Side-chain changes in a minibinder against ribosomal protein uS7B

The target was small ribosomal subunit protein uS7B from Aquifex aeolicus.

Target sequence: MPRKGPVPPREIPPDPKYGDVLVQKLINKVMKDGKKSVAEWIVYTALEEAAKEVNMHPVELLHKVIEKLKPEWEVRPRRVGGATYQVPIEVPERRQISLAIKWLVQAARERPRGRGQYTMIERLKAELLDALNERGGAYKKKEETHRMAHANMVFSHFRW

Starting binder sequence: MSEEEREQIKKELKEILESYARFILWQARKHERKGYLDLAAQLYELYAQSMYMLAYANMEGLEEYIPKMIAELNRILDEYYSLEQ

Backbone model:
């Protein structure tokens, strides 16, 4: 019996507390060594504390943060006829979300330890609030990705 | 190189030029929405030039200039990044 071709990507089950797919994707990205309950505790606590600070629902907060972190364009090298071109391309929605979550978690992990940023809860909370305000390591990474795609939009004389 | 290979290269170069054109238009609209009207006007002019490049790329005998068109667009884009810092 032949194997089916590639299975189309499907959405993962939503998180058990809020029923939200983005919350579950964040939990999965935070998770280490299969320790799901630890990752859930980290994510829920960070989201709920950050959301309280800005008077939002935790799911609303995460969705707004992801919207600010999603890249719309990126640069990819493309080889044509022995030459390599730096080509701006639109980022598909699924990849936009994946990158935003990746950068959020990576930036939280890379925050300096100390003064209220010892735990992953504290670092993730700080990064969420920074991203909401268009600051922090994840937002900087998103802007760098757009800057690479933005490259050289300089007013100049162009004649044919 | 075969004629088939040459035609494929032309097709891919046109696709790259189209990608640059769409990106320039997205930039122009973005800056216009933010109220940066002088920059948006410059970007709309650059978009118009990219559309002339695409028109020339479709003309017989002019498609060989596509790499030069892409290089010029890339040069202009690189200058913009330098100024935004």
């Amino acid at each position: 019996m032949p194997r089916k071709g590639p299975v189309p990507p499907r959405e993962i089950p939503p998180d058990p507390k809020y029923g939200d797919v983005l919350v579950q994707k964040l939990i999965n990205k935070v998770m280490k060594d299969g320790k799901k309950s630890v990752a859930e505790w980290i994510v829920y606590t960070a989201l709920e504390e950050a959301a309280k600070e800005v008077n939002m629902h935790p799911v609303e907060l995460l969705h707004k943060v992801i919207e600010k972190l999603k890249p719309e364009w990126e640069v990819r090298p493309r080889r044509v006829g022995g030459a390599t071109y730096q080509v701006p391309i639109e980022v598909p929605e699924r990849r936009q979300i994946s990158l935003a979550i990746k950068w959020l978690v990576q930036a939280a992990r890379e925050r300096p330890r100390g003064r209220g940023q010892y735990t992953m809860i504290e670092r993730l909370k700080a990064e969420l609030l920074d991203a909401l305000n268009e600051r922090g390591g994840a937002y900087k990474k998103k802007e760098e990705t757009h800057r690479m795609a933005h490259a050289n939009m300089v007013f100049s004389h162009f004649r044919w | 190189m075969s004629e088939e290979e040459r035609e494929q290269i032309k097709k891919e170069l046109k696709e790259i030029l189209e990608s640059y054109a769409r990106f320039i238009l997205w930039q122009a609209r973005k800056h216009e929405r933010k109220g940066y009207l002088d920059l948006a006007a410059q970007l709309y002019e650059l978009y118009a030039q990219s559309m002339y490049m695409l028109a020339y790329a479709n003309m017989e005998g002019l498609e060989e200039y596509i790499p030069k068109m892409i290089a010029e667009l890339n040069r202009i884009l690189d200058e913009y990044y330098s100024l935004e810092q």

All structures and binding outcomes described here were computed predictions, not measurements.

1. The first mutant changed I to L at position 16 and N to H at position 74. In the binder's first helix, I16 lay against target R78, Y85 and V87, while N74, in the third helix, had no regular partner. Predicted affinity fell, and the starting design remained the current lead. The mutant could not be placed reliably on the target, so its contacts offered no explanation.

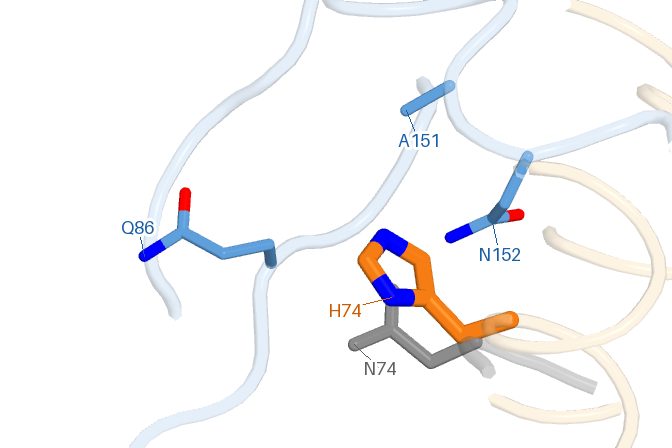
N to H at position 74 near target Q86, A151 and N152, with the old side chain in gray, the new one in orange and target residues in blue. Throughout, dashed lines are the polar contacts of just the one model drawn; a bond that most other predictions lack is treated as absent in the text.

2. Next came E to L at position 12 and S to T at position 19, both in the first helix. E12 rested on target R78 and V80, and S19 grazed target W73, V87, P88 and I89. Predicted affinity decreased sharply, and no dependable binding arrangement emerged. Losing an acid near an arginine or crowding position 19 could have been responsible.

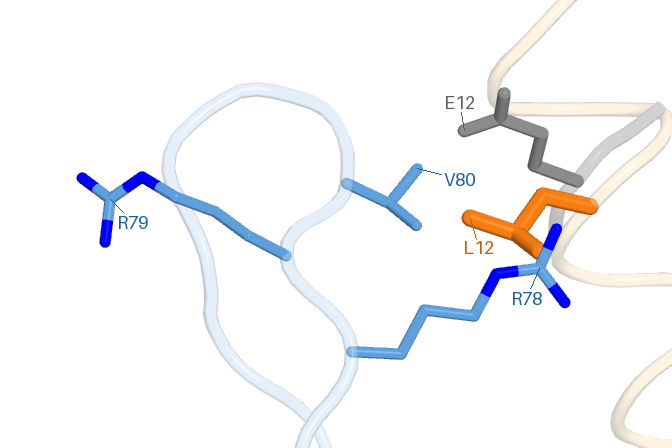
E to L at position 12, beside target R78, R79 and V80.

3. The binder's third helix received M to T at position 69 and E to V at position 72. Neither original residue consistently touched the target. The pair was predicted to be tolerated but was not kept. The binder shifted and V72 met target F158, a nonpolar contact that brought no net gain.

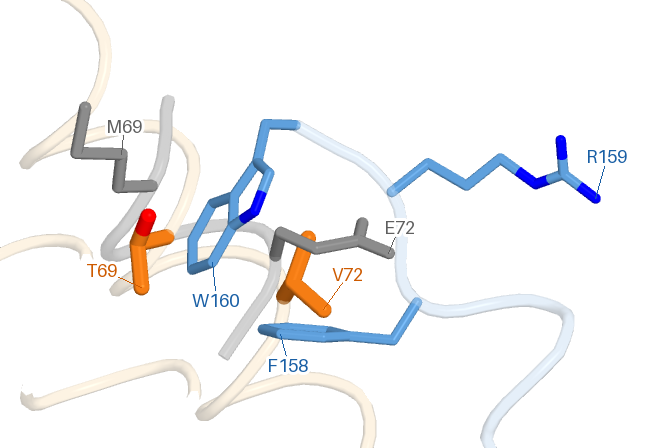
E to V at position 72 and M to T at position 69, with target F158, R159 and W160.

4. This mutant combined E to I at position 15 with Q to I at position 49. E15 formed a salt bridge with target R78, and Q49, in the second helix, brushed target W160. The result was inferior by the score, with an uncertain placement. Isoleucine cannot pair with a positive charge, so the missing salt bridge was a plausible cause, although position 49 may have contributed.

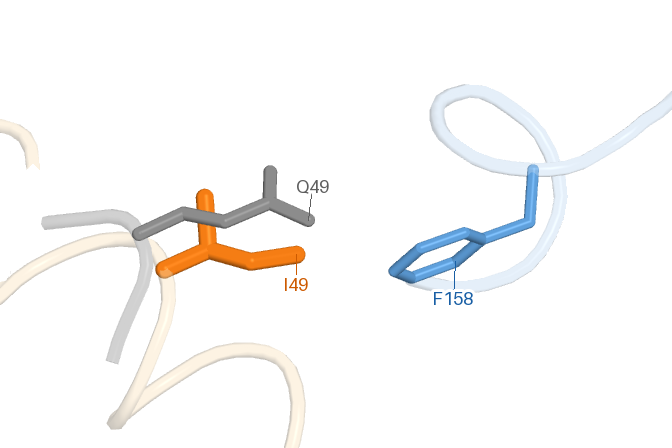
Q to I at position 49, with target F158.

5. The changes were Q to R at position 27, in the first helix, and I to T at position 76, in the third. Both sites lacked lasting target contacts. Predicted affinity stayed about level, and the current lead was retained. The binder moved, but neither new side chain found a partner.

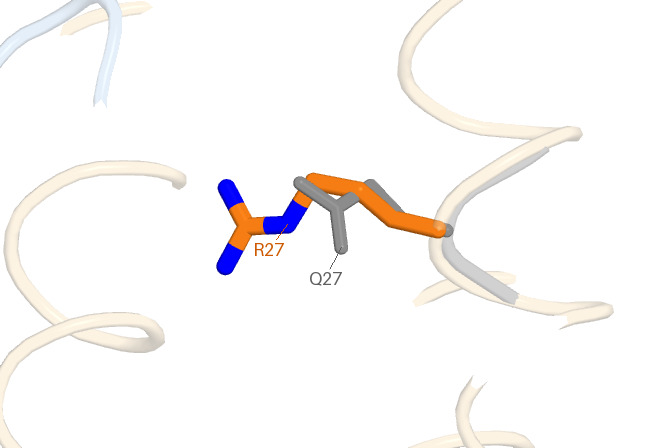
Q to R at position 27, with no target residue near enough to show.

6. Two other third-helix residues without regular partners were replaced: E to Q at position 63 and N to Y at position 74. Predicted affinity rose greatly, and this mutant became the current lead. Q63 stayed unengaged, whereas Y74 settled against target H150 and A151. The binder repositioned, bringing its I16 onto target V80 and its I66 onto target Y85, while its E12 lost packing with target R78. The larger aromatic side chain may have encouraged this arrangement, but its effect was not separated from the removal of charge at position 63.

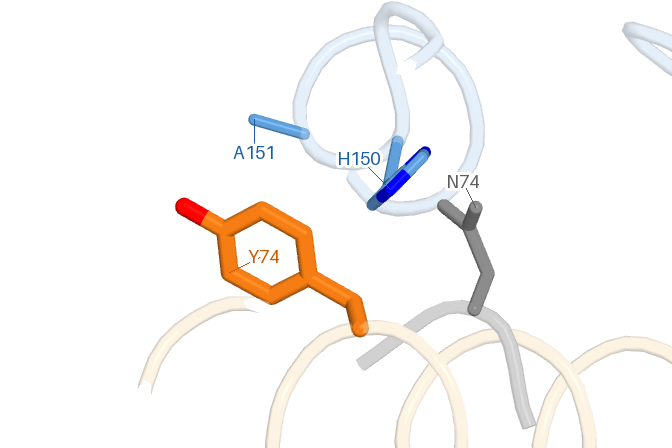
N to Y at position 74, with target H150 and A151.

7. Two aromatic residues were exchanged, W to I at position 26 and Y to L at position 74. W26, in the first helix, lay against target E72 and W73 and hydrogen-bonded to that glutamate; Y74 contacted target H150 and A151. The combination was computed to be unfavorable. I26 kept only target W73, and L74 met target M153. The loss of tryptophan's broad ring and NH donor was one likely cost, though either change could have mattered.

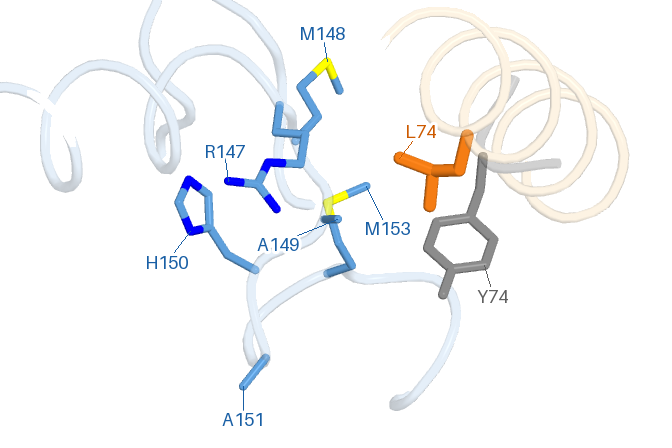
Y to L at position 74, with target R147 through A151 and M153.

8. The following mutant carried F to Y at position 23, in the first helix, and G to E at position 61, in the third. F23 sat against target W73, P88 and M148, while G61 had no stable contact. Predicted affinity increased, and both changes entered the current lead. Y23 preserved the ring contacts and added a hydrogen bond to the backbone of target H146, while E61 found no partner. The new hydroxyl was the likelier explanation, although replacing glycine could also have steadied the helix.

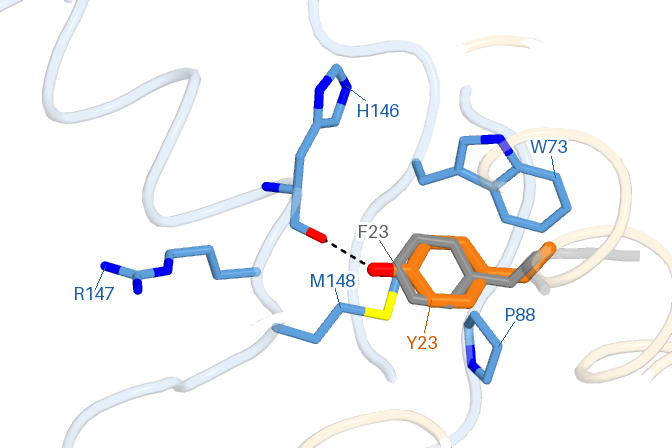
F to Y at position 23, among target W73, P88, H146, R147 and M148.

9. Neighbors in the first helix changed together, E to D at position 12 and L to Y at position 13. Both had touched target V80, and L13 also reached target Y85. By the score, the mutant roughly matched the current lead, which stayed in place. Those contacts survived, D12 formed a salt bridge with target R78, and binder Y74 reached target N152. Extra contacts thus did not guarantee higher predicted affinity.

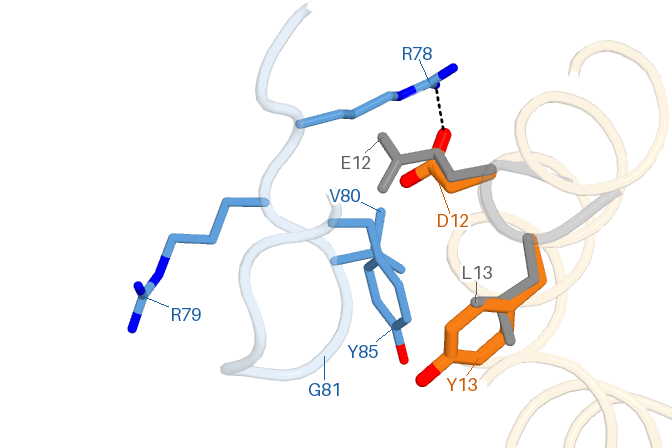
L to Y at position 13 and E to D at position 12, with target R78 through G81 and Y85.

10. Alanine was introduced twice, as R to A at position 22 and P to A at position 67. R22 leaned on target W73 and formed a salt bridge with target E90; P67 had no persistent partner. The changes were predicted to be tolerated and were not carried forward. A22 still touched target W73, and binder E12 regained target R78. The salt bridge to E90 appeared dispensable, unless gains elsewhere masked its loss.

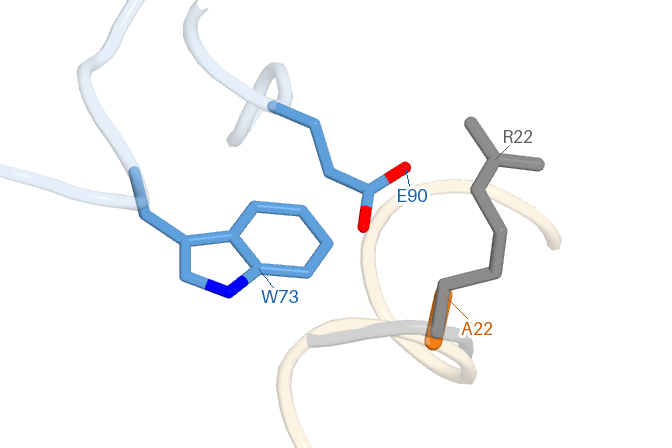
R to A at position 22, beside target W73 and E90.

11. This mutant paired I to Y at position 16 with Y to Q at position 20. I16 nestled among target R78, V80, Y85 and V87, while Y20 lay on target P88 and hydrogen-bonded to the backbone of target Q86. The pair was predicted to be severely damaging. No reliable complex was obtained. Tyrosine may have been too bulky at position 16, and glutamine may have been a poor substitute for a ring against proline.

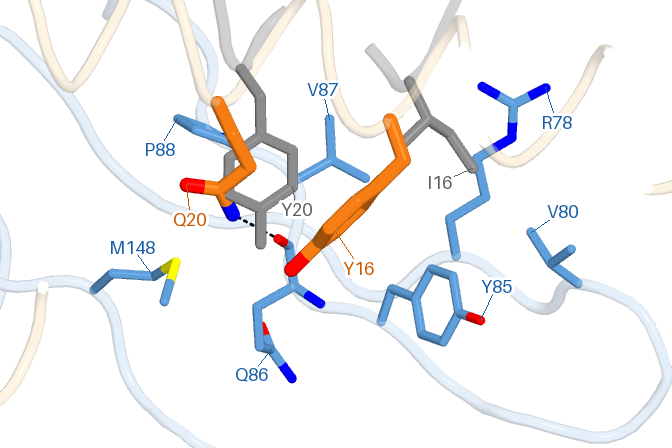
I to Y at position 16 and Y to Q at position 20, with target R78, V80, Y85 through P88 and M148.

12. In the third helix, A to I at position 71 accompanied Y to N at position 74. A71 had no regular contact, and in the current lead Y74 only skimmed target R147 and M148. Predicted affinity hardly moved, and neither change was adopted. I71 remained unengaged and N74 grazed target A151. Whatever Y74 had contributed earlier, it no longer seemed essential.

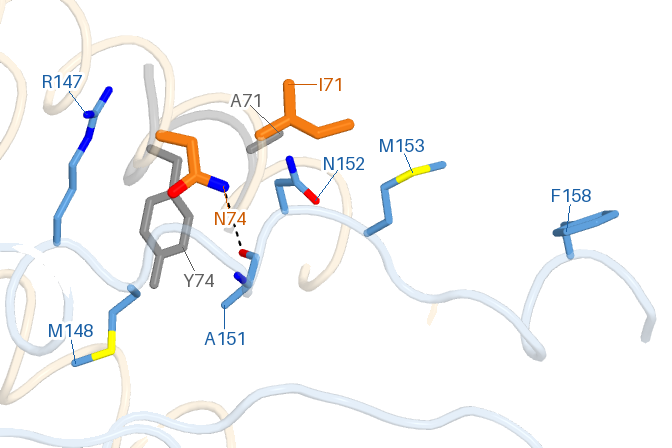
Y to N at position 74 and A to I at position 71, with target R147, M148, A151 through M153 and F158.

13. Two tyrosines were replaced, Y to F at position 20 and Y to A at position 74. Y20 engaged target P88 and the Q86 backbone, while Y74 lightly touched target R147 and M148. This mutant was inferior to the current lead by the score. F20 lay on target V87 and P88 without the hydrogen bond, and A74 just reached target H150. The binder also shifted, and its R22 lost packing with target W73. Either change could have loosened the fit.

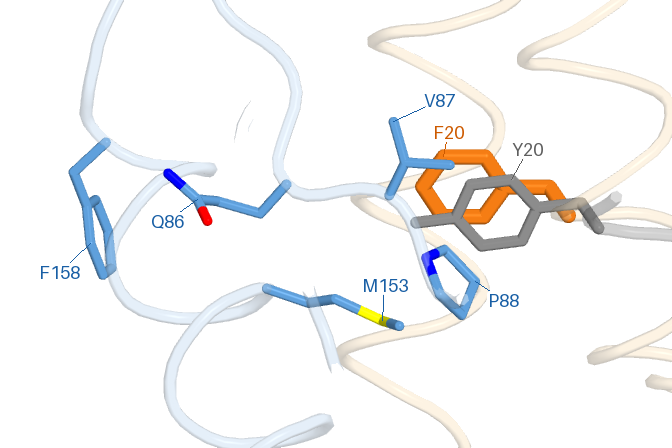
Y to F at position 20, with target Q86, V87, P88, M153 and F158.

14. Here E to L at position 12 was joined by Y to W at position 23. E12 touched target V80; Y23 contacted target W73, P88 and M148 and bonded to the H146 backbone. Predicted affinity decreased. L12 kept its contact, but W23 traded target M148 for H150 and lost the hydrogen bond, while binder E15 lost packing with target R78. Tryptophan probably could not place a donor where tyrosine had, although L12 had now appeared in two unfavorable mutants.

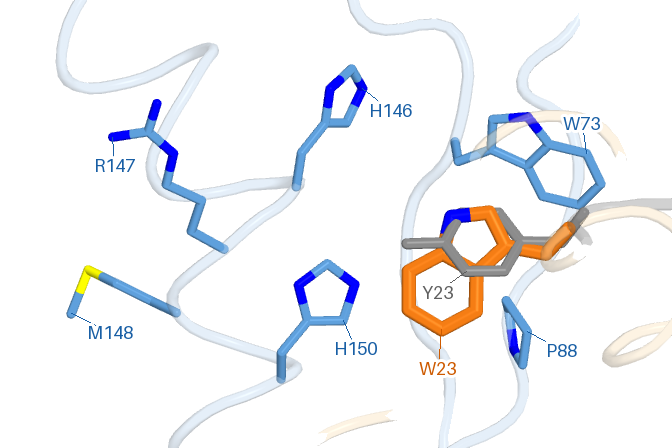
Y to W at position 23, among target W73, P88, H146, R147, M148 and H150.

15. Y to F at position 20 returned, now with Y to N at position 74. As before, Y20 held target P88 and the Q86 backbone, and Y74 skimmed target R147 and M148. The pair was computed to be about neutral, leaving the current lead unchanged. F20 rested on target V87 and P88, and N74 brushed target A151. The hydroxyl at position 20 therefore seemed optional. Since mutant 13 differed from this one only at position 74, its decline pointed to alanine there, at least alongside F20.

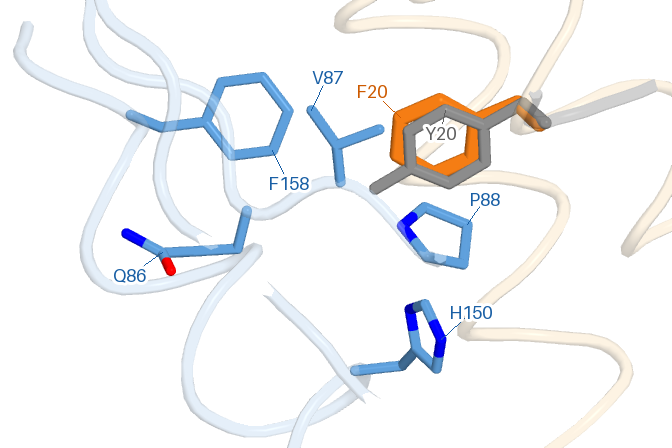
Y to F at position 20, with target Q86, V87, P88, H150 and F158.

16. The next changes were K to R at position 30 and I to M at position 70. K30, in the first helix, had marginal contact with target E143, as did I70, in the third, with target Y85. Predicted affinity was essentially unchanged, and the mutant was set aside. R30 formed a salt bridge with target E143, and M70 grazed target Q86. Competition from water may have limited the value of the new charge pair.

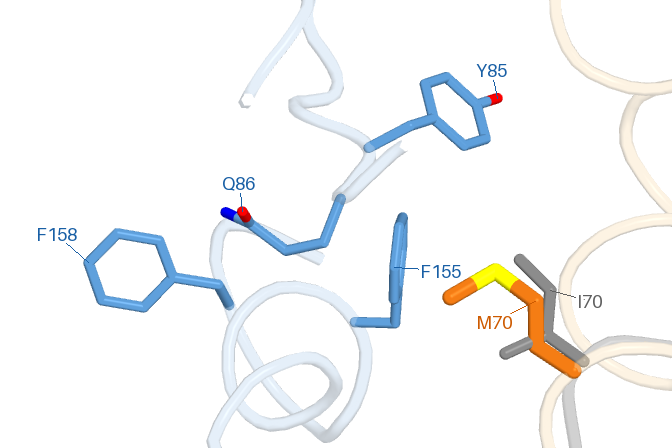
I to M at position 70, with target Y85, Q86, F155 and F158.

17. I to L at position 16 recurred, together with D to V at position 78. I16 fitted against target R78, V80, Y85 and V87, whereas the binder's D78 had no steady partner. Predicted affinity fell. V78 stayed unengaged, L16 retained only target Y85 and V87, and binder E15 lost packing with target R78. New contacts from binder Y20 to target V87 and from binder I70 to target Y85 did not compensate. Together with mutant 1, this suggested that isoleucine's branching suited the strand surface better, although leucine was never tested alone.

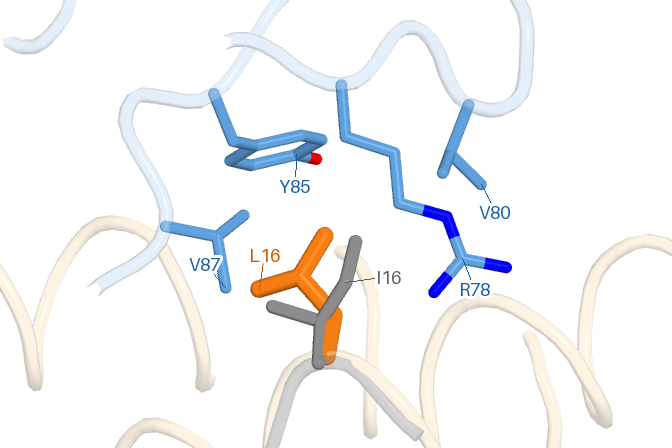
I to L at position 16, among target R78, V80, Y85 and V87.

18. This mutant made R to K at position 22 and I to A at position 70. R22 lay on target W73 and paired with target E90, while I70 scarcely reached target Y85. Both changes together were predicted to be tolerated, without displacing the current lead. K22 kept target W73 but not the salt bridge, and A70 had no regular contact. As in mutant 10, the charge pair appeared to matter little.

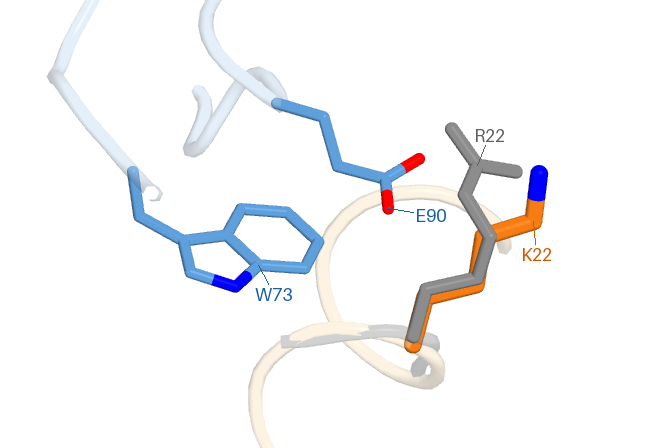
R to K at position 22, beside target W73 and E90.

The best design overall was mutant 8, which was far superior to the start by the score and had a confidently predicted interface. It carried F to Y at position 23, G to E at position 61, E to Q at position 63 and N to Y at position 74.

Final binder sequence: MSEEEREQIKKELKEILESYARYILWQARKHERKGYLDLAAQLYELYAQSMYMLAYANMEELQEYIPKMIAELYRILDEYYSLEQ

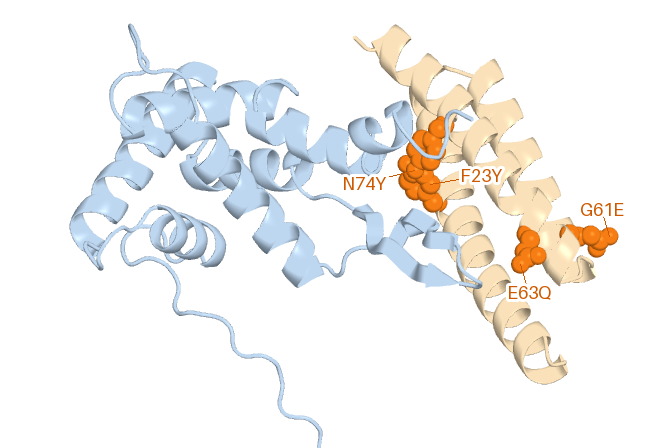
The whole final complex, with the target in pale blue, the binder in pale orange and side chains that differ from the start as orange spheres.

The predictions favored a binder whose first helix covered the target's strands, supported from the third helix by I66 on target Y85 and Y81 on target R147. Because changes always came in pairs, most single-position preferences remained inferences. The favored residues were isoleucine at position 16 against target R78, V80, Y85 and V87, an aromatic ring at position 20 against target P88, and tyrosine at position 23 to combine ring packing with a hydrogen bond to the target H146 backbone. Around these, the predictions supported keeping acids at positions 12 and 15 near target R78, leucine or tyrosine at position 13 on target V80 and Y85, and tryptophan at position 26 against target E72 and W73. Tyrosine at position 74 arrived with Q63 in the largest gain, though asparagine later served about as well.

The predictions disfavored mutants with leucine or tyrosine at position 16, tryptophan at 23, alanine at 74, nonpolar replacements at 12 or 15, or no ring at 20 or 26. Salt bridges to target E90 and E143 made little apparent difference to predicted affinity.